# Designing a minibinder against an ascorbate-specific PTS EIIA component

The target is the EIIA component of the ascorbate-specific phosphotransferase system (PTS) from the Bacillus cereus group.

Target sequence: MHEVFNTTMIHTADAVTSWEEAIRLSAKPLLKADKIENRYIDKMIENVYIMGPYIVIAPGLAFAHARPEDGVKSLGLSMLRLQNPVKFSEMAHHEVQIVLTLAAPDQNGHLELLSKLSQVFSEENAIQKILTFSEEDVVNFIKGE

Starting binder, 63 residues: MKAEEALLKIELYLPPITFLAARLERGGPDEEWYREQLRHYVRQFMEAAEEFIEAAEEEARER

Predicted structure:
Amino acid sequence: MHEVFNTTMIHTADAVTSWEEAIRLSAKPLLKADKIENRYIDKMIENVYIMGPYIVIAPGLAFAHARPEDGVKSLGLSMLRLQNPVKFSEMAHHEVQIVLTLAAPDQNGHLELLSKLSQVFSEENAIQKILTFSEEDVVNFIKGE
Amino acid sequence: MKAEEALLKIELYLPPITFLAARLERGGPDEEWYREQLRHYVRQFMEAAEEFIEAAEEEARER
Repeated sequence: MHEVFNTTMIHTADAVTSWEEAIRLSAKPLLKADKIENRYIDKMIENVYIMGPYIVIAPGLAFAHARPEDGVKSLGLSMLRLQNPVKFSEMAHHEVQIVLTLAAPDQNGHLELLSKLSQVFSEENAIQKILTFSEEDVVNFIKGE
Repeated sequence: MKAEEALLKIELYLPPITFLAARLERGGPDEEWYREQLRHYVRQFMEAAEEFIEAAEEEARER
């Protein structure tokens, strides 16, 4: 976990103009760290157009992801924190403040990240904690410290 | 829908299913909401699997 997520993987913004921008901003640290190709970002956005907002998995939370062959170079996790929510659809529960981008090149990294994230988001008020923590405290929280 | 497109849906619904199943196993707040969300993703996965089978059989008949 610590190898794939540190403070350089967190971006905080007041708001974004669209869910597409949210995905792009969330993924940018992975692109900068050369963990994904730019086409991975394009594929994540395209998949939402095709399938709807399948990435909104919980109140306030989206897991942006595409397939490994769509441009993953190495295992990575990045996070966008939004002070003001962005809508992924007109449905009420599709307002999101945390967009995680998951890049997994194989099943081992994929399962390990998802298991850890399920632990993190089972914590009471996890979203509110992440939104108010310092970046270093967010990293410690994701690691389970 | 081509078999490849149906397979794409199958692959993309699995991470949410995996996360939600693990989340429910651990327990915590909002369990009813997470159960309904899991049902949603499993239904979508099953529909995609049926589409995959239909598309793969159609492509085999055309060969």

The target site combines helical residues, including Met51, Leu114 and Ser118, with the strand residue Phe63 and loops spanning Tyr54 to Pro59 and His65 to Arg67. The binder approaches it mainly with helix 1, supported by helix 2.

All structures and binding changes here are computed predictions, not observations. Each trial mutates the best design so far, called the template, and is compared with it.

## Leu8→Trp/Leu12→Gln/Pro16→Met

These mutations are predicted to reduce target engagement. In the template's helix 1, Leu8 rests on target Arg67, Leu12 on target Asn47, Met51, Tyr54 and Ala66, and Pro16 on target Ile57 and His65. The variant has no reliable pose, so the responsible mutation cannot be identified.

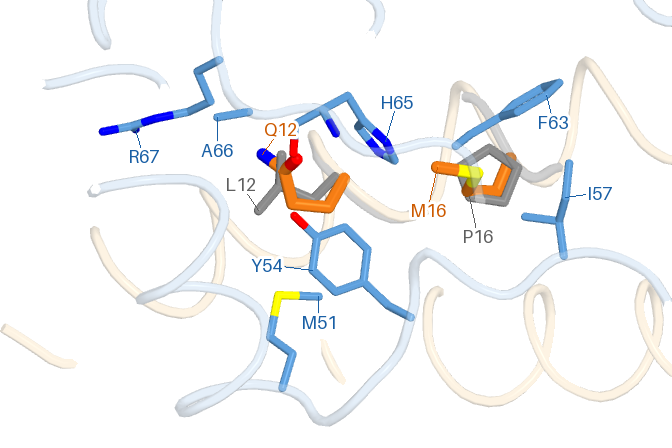
Leu12→Gln and Pro16→Met, overlaid on the template's pose near target Met51, Tyr54 and His65, with old side chains gray, new ones orange and target residues blue. Only one of the repeated predictions is pictured each time, with dashes for its possible hydrogen bonds; some don't hold up in repeat predictions, and the text doesn't count them.

## Leu8→Met/Leu12→Asn

Were the binder to take on this pair, predicted binding would be about unchanged. The flexible Met8 keeps target Arg67 and reaches Ile50 and Met51. Asn12 gives up target Asn47 and Ala66 but retains its backbone hydrogen bond to His65. Gains and losses may cancel.

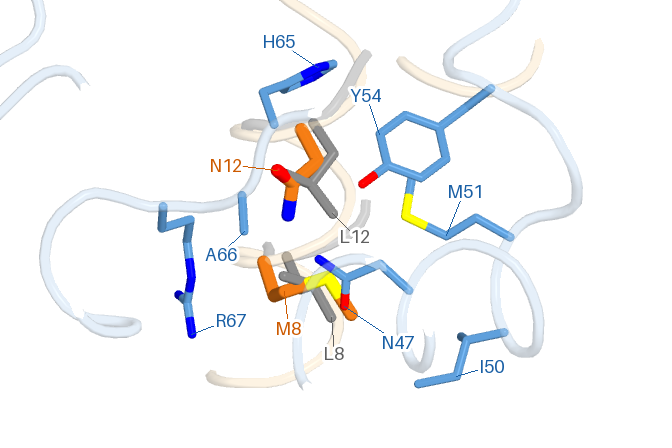
Leu8→Met and Leu12→Asn near target Ile50, Met51, Tyr54 and Arg67.

## Leu8→Arg/Leu12→Ala/Phe19→Leu

Following these mutations, the target is expected to be bound less well. Arg8 brings positive charge near target Lys43 and Arg67, and Ala12 keeps only target Met51 and Tyr54. Leu19 touches target Leu114 and Ser115, leaving the hydrophobic patch of Ile57, Phe63, Leu117 and Phe121 that the ring covered. Both repulsion and lost packing could contribute.

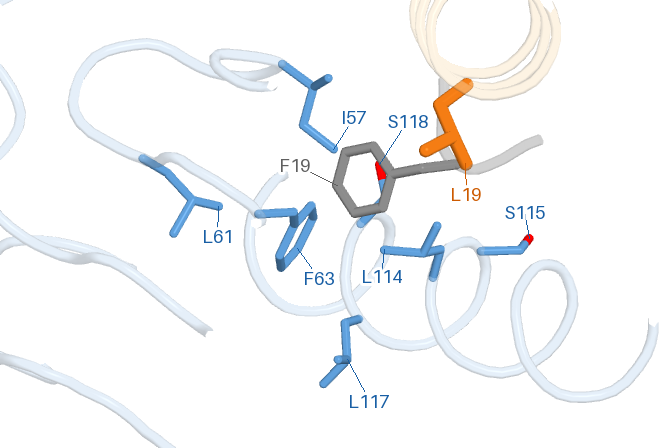
Phe19→Leu among target Ile57, Phe63, Leu114 and Leu117.

## Tyr34→Arg/Gln37→Glu

The computed outcome of this helix 2 pair is a loss of binding. Template Tyr34 lies against target Ala58, and Gln37 hydrogen-bonds to the backbone of target Val56. Charged replacements may suit this nonpolar loop poorly, but no dependable pose is available to check.

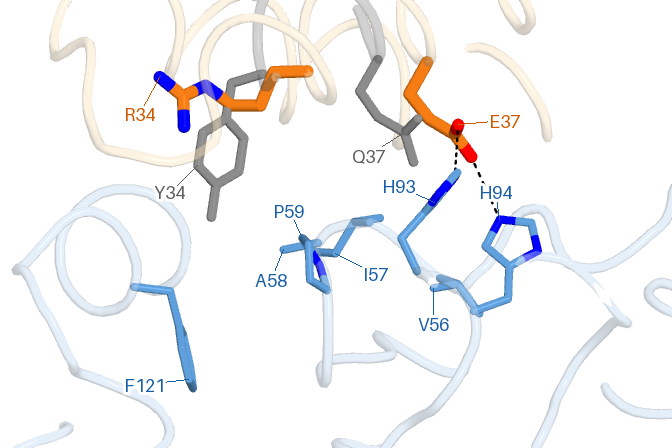
Tyr34→Arg and Gln37→Glu beside target Val56, Ala58 and Pro59.

## Lys9→Ala/Glu11→Asp/Leu20→Phe

The predicted effect on engagement is a large reduction. In the template, Lys9 contacts target Met51, Glu11 forms a salt bridge with target Arg67, and Leu20 grazes target Ile57. Shortening the first two could cost contacts, while the ring could crowd the loop, but the variant's placement is too uncertain to tell.

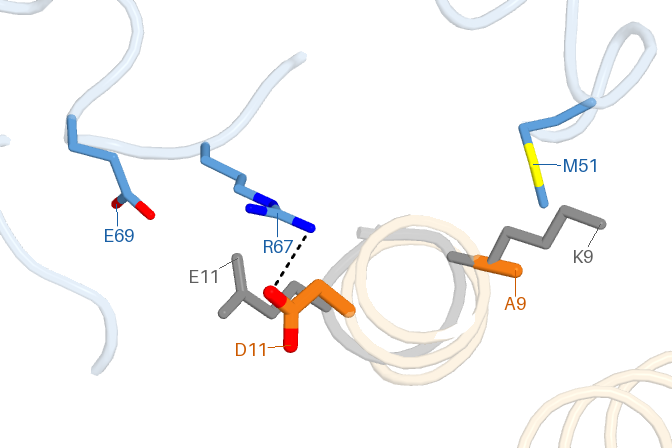
Lys9→Ala and Glu11→Asp near target Met51, Arg67 and Glu69.

## Leu12→Ala

With Leu12→Ala alone, the modelled result is weaker binding. Alanine still touches target Met51 and Tyr54 but loses Asn47, Ala66 and the backbone hydrogen bond to His65. Binder Pro16 also leaves target Ile57 and His65. A methyl group appears too small for this position.

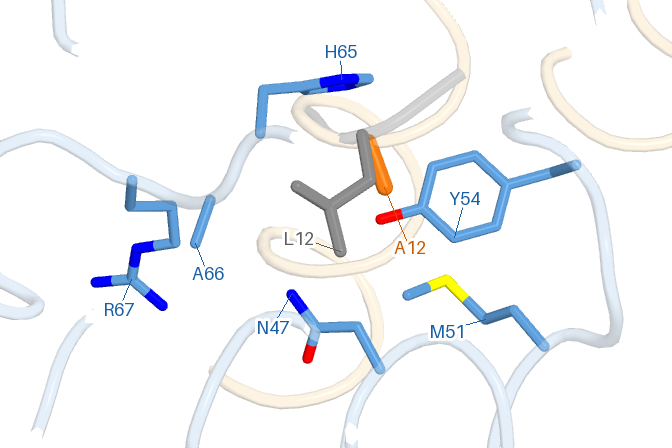
Leu12→Ala beside target Asn47, Met51, Tyr54 and His65.

## Leu12→Tyr/Leu20→Lys/Arg23→Ala

After these mutations, the target is expected to be bound about as well as by the template. Tyr12 and Lys20 hydrogen-bond to the target backbone at Arg67 and Val56, respectively. Ala23 loses the arginine's contacts with target Phe121 and Ser122. The binder shifts, apparently trading one set of anchors for another.

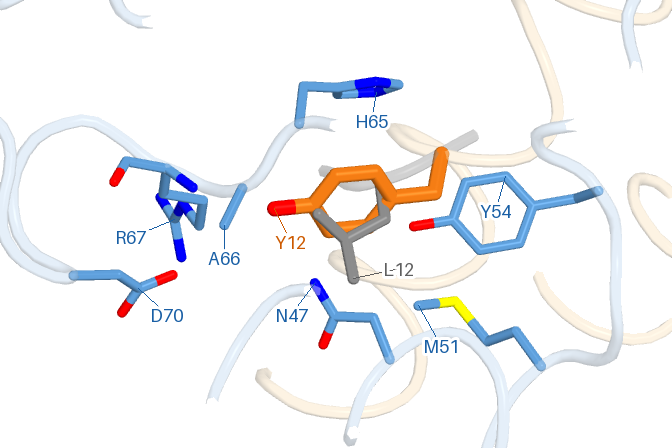
Leu12→Tyr near target Met51, Tyr54, His65 and Arg67.

## Leu8→Asn/Gln37→Val

The computed outcome is essentially no change in binding. Asn8 still rests on target Arg67, while Val37 cannot make the glutamine's hydrogen bond to target Val56. That bond seems dispensable, although new hydrogen bonds to target Ser118 and Ser122 may compensate.

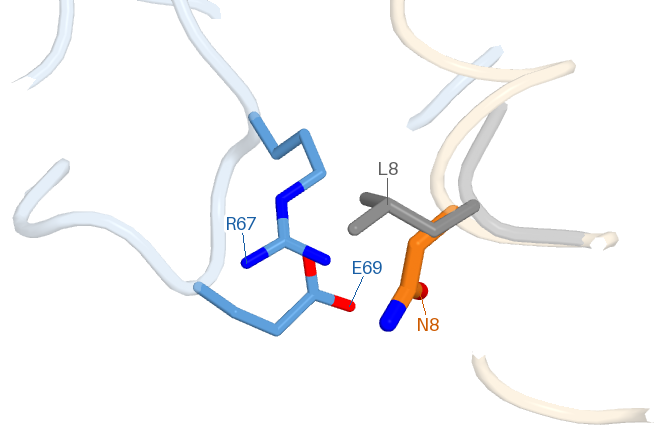
Leu8→Asn near target Arg67 and Glu69, with the old binder overlaid on the new pose.

## Leu12→Val/Pro15→Met/Gln37→Pro

Predicted engagement falls relative to the template. Met15 extends the proline's contacts to target Phe63, Leu102 and Leu114, but Val12 loses target Asn47 and Ala66, and Pro37 loses the bond to target Val56. Proline may also disturb helix 2, and valine favors helices less than leucine does.

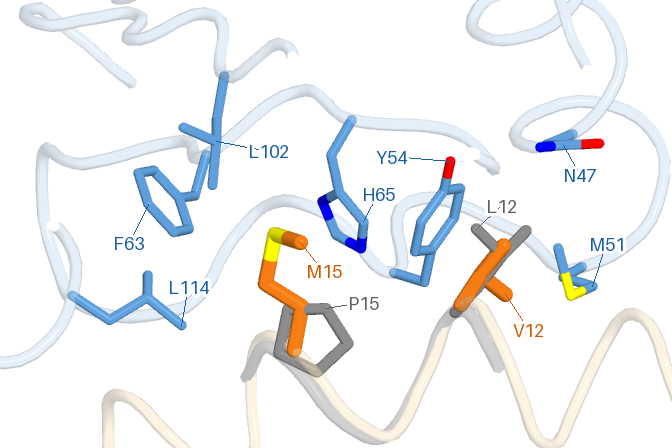
Leu12→Val and Pro15→Met near target Met51, Phe63, His65 and Leu114.

## Tyr13→Met/Pro15→Asn/Arg26→His

Were the binder to carry these mutations, predicted binding would weaken. Met13 preserves contact with target Met51 and Tyr54, Asn15 hydrogen-bonds to target His65, and residue 26 moves from target Gln119 to Ser122. The new bond may not repay the cost of placing a polar amide against target Leu114.

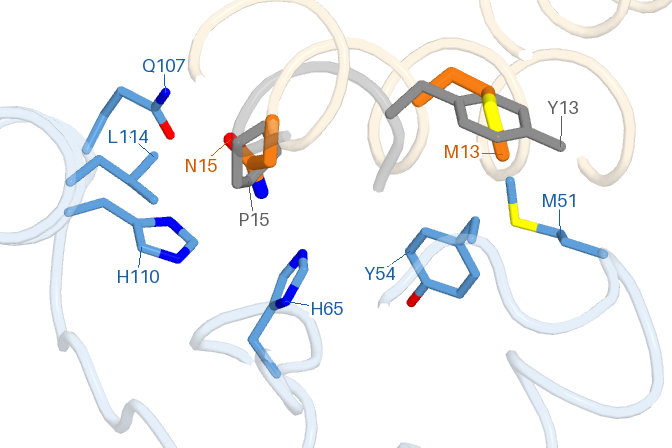
Tyr13→Met and Pro15→Asn near target Met51, Tyr54, His65 and Leu114.

## Pro16→Met

Following Pro16→Met alone, the target is expected to be bound better. Methionine keeps target Ile57 and His65 and reaches Tyr54, Ile55 and Phe63. It probably fills hydrophobic space that proline leaves open, and it restores a backbone NH to helix 1. The gain comes despite losing the bond between binder Gln37 and target Val56. This variant becomes the template.

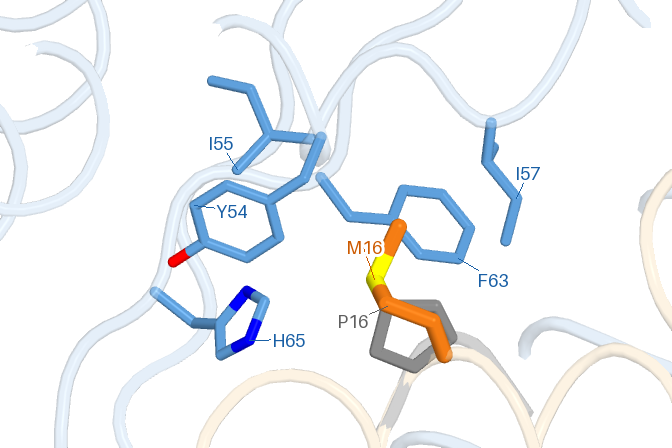
Pro16→Met among target Tyr54, Ile55, Ile57, Phe63 and His65.

## Arg26→Asn

The computed outcome of Arg26→Asn is little change in binding. In the current template, Arg26 hydrogen-bonds to target Ser118 and lies against Gln119. Asparagine loses the packing but bonds to both the side chain and backbone of that serine, suggesting that positive charge is unnecessary here. The mutation is not retained.

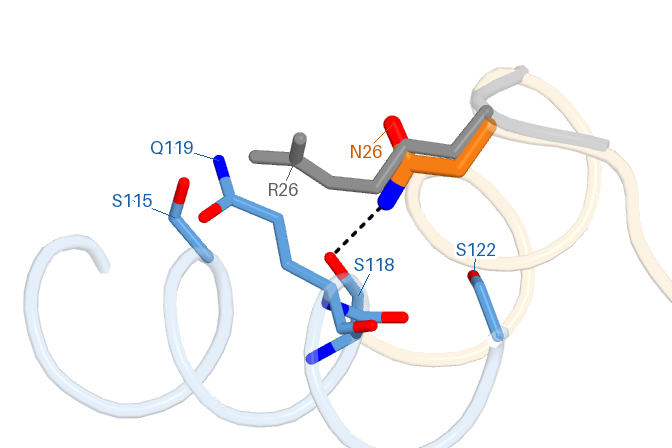
Arg26→Asn beside target Ser118, Gln119 and Ser122.

## Leu8→Met/Pro15→Val/Arg26→Lys

The predicted effect on engagement is an improvement. Met8 adds target Asn47 to its Arg67 contact, and Lys26 reproduces the arginine's contacts. Val15 settles against target His65 and Leu114, which proline only brushes in the template. Closer packing and removal of another helical proline are plausible causes, though no mutation is isolated. All three enter the template.

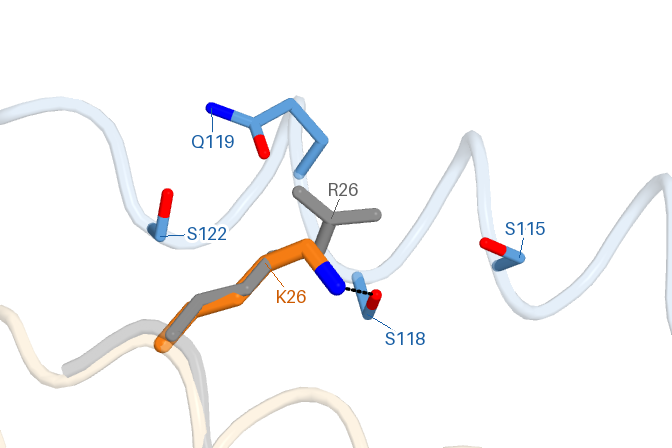
Arg26→Lys beside target Ser118 and Gln119.

## Leu12→Asn/Asp30→Met

With this pair, the modelled result is stronger binding. Asn12 keeps target Met51 and Tyr54, exchanges Asn47 and Ala66 for His65, and restores a backbone hydrogen bond to that histidine, lost in the preceding trial. In the binder's loop, Met30 offers a nonpolar partner to target Pro59, where aspartate makes no stable contact. The two contributions cannot be separated, and both mutations are carried forward.

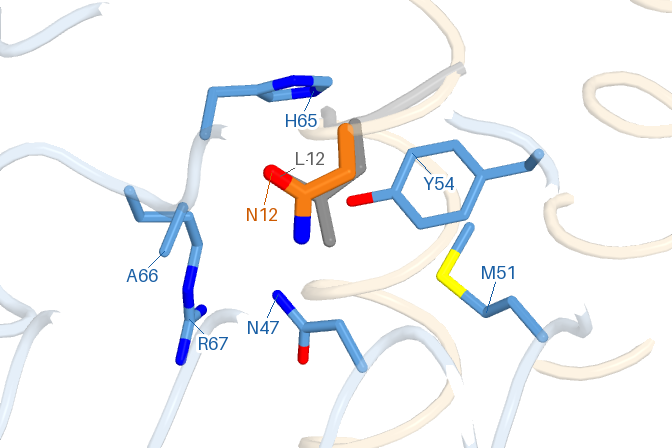
Leu12→Asn near target Met51, Tyr54 and His65.

## Tyr13→Arg

After Tyr13→Arg, the target is expected to be bound far less well. Tyrosine lies against target Met51 and Tyr54, and the variant yields no credible pose. A charged group is probably a poor substitute for a ring on this hydrophobic surface.

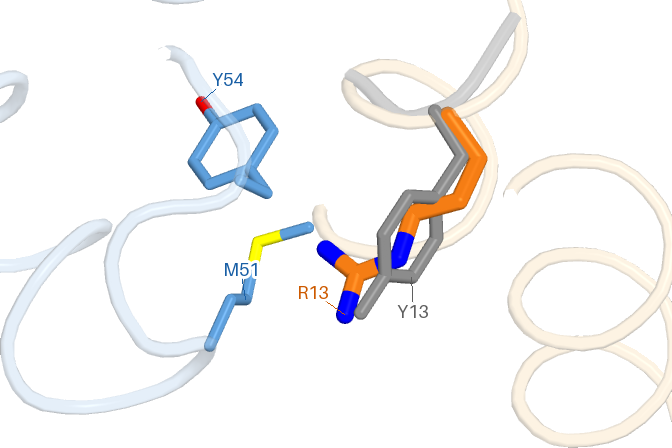
Tyr13→Arg, overlaid on the template's pose beside target Met51 and Tyr54.

## Asn12→Phe

The computed outcome of Asn12→Phe is a large loss of binding. Residue 12 leaves target Met51 and Tyr54 for Phe63 and Leu114 as the binder shifts, and binder Met8 loses target Asn47 and Ile50. The ring apparently does not fit the template's pose. Tyrosine is tolerated here in an earlier trial, but with other mutations, an added hydrogen bond and its own shift.

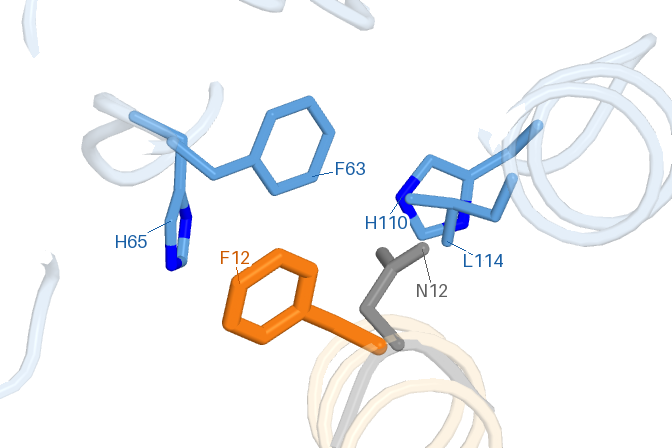
Asn12→Phe near target Phe63, His65 and Leu114, with the old binder overlaid on the new pose.

## Glu4→Asp/Tyr13→His/Phe19→Tyr

Predicted engagement drops sharply. Asp4 loses the salt bridge to target Arg67, and His13 loses target Tyr54. Tyr19 hydrogen-bonds to target Ser118 and the Ile57 backbone but leaves Phe63 and Leu117. The pose shifts and binder Met8 loses contacts, so the new bonds seem insufficient compensation.

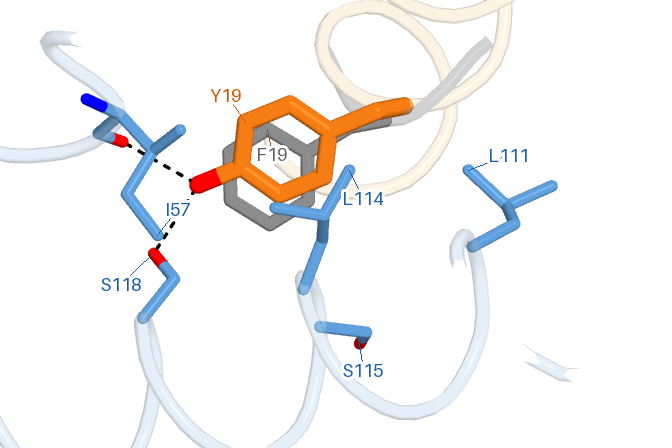
Phe19→Tyr near target Ile57, Leu114 and Ser118, with the old binder overlaid on the new pose.

## Asn12→Ser/Leu20→Phe/Pro29→Leu

Were the binder to adopt these mutations, predicted binding would be far weaker. Template Asn12 contacts target Met51, Tyr54 and His65, Leu20 contacts target Ile57, and Pro29 contacts target Glu123 and Glu124. No trustworthy pose emerges. Both variants containing Phe20 behave this way, which suggests crowding without proving it.

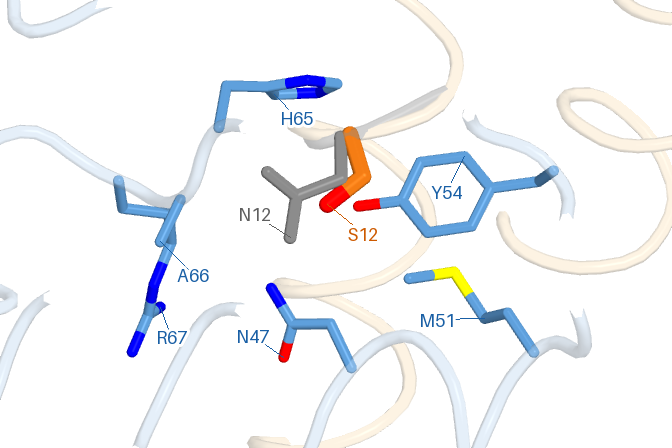
Asn12→Ser near target Met51, Tyr54 and His65.

## The final design

The best design carries Leu8→Met/Leu12→Asn/Pro15→Val/Pro16→Met/Arg26→Lys/Asp30→Met. It is predicted to bind far better than the starting binder, with a confidently modelled interface.

Final sequence: MKAEEALMKIENYLVMITFLAARLEKGGPMEEWYREQLRHYVRQFMEAAEEFIEAAEEEARER

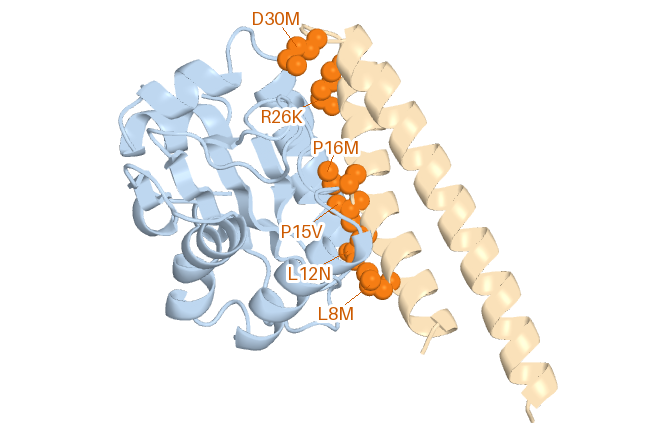
The final complex, with the target pale blue, the binder pale orange and side chains that differ from the start as orange spheres.

## What the target wants from a binder

The predictions favor a hydrophobic face on helix 1. Binder Met16, against target Tyr54, Ile55, Ile57 and His65, is the only mutation shown to help on its own. Around it, binder Tyr13 covers target Met51 and Tyr54, Val15 meets His65 and Leu114, and Phe19 covers Ile57, Phe63 and Leu117. Position 12 accommodates leucine or asparagine.

At the edges, the favored design places methionines at binder positions 8 and 30, Glu4 and Glu11 beside target Arg67, and a hydrogen-bonding side chain at 26 facing target Ser118. Binder Arg23 and Tyr41 bond to the target backbone, while Trp33 and Tyr34 cover the target loop at Ala58 and Pro59.

The predictions disfavor alanine or phenylalanine at binder position 12, arginine at 13 and proline at 16. Evidence from combined mutations also argues, less firmly, against arginine at 8, replacing Phe19, phenylalanine at 20, and new charges at 34 and 37.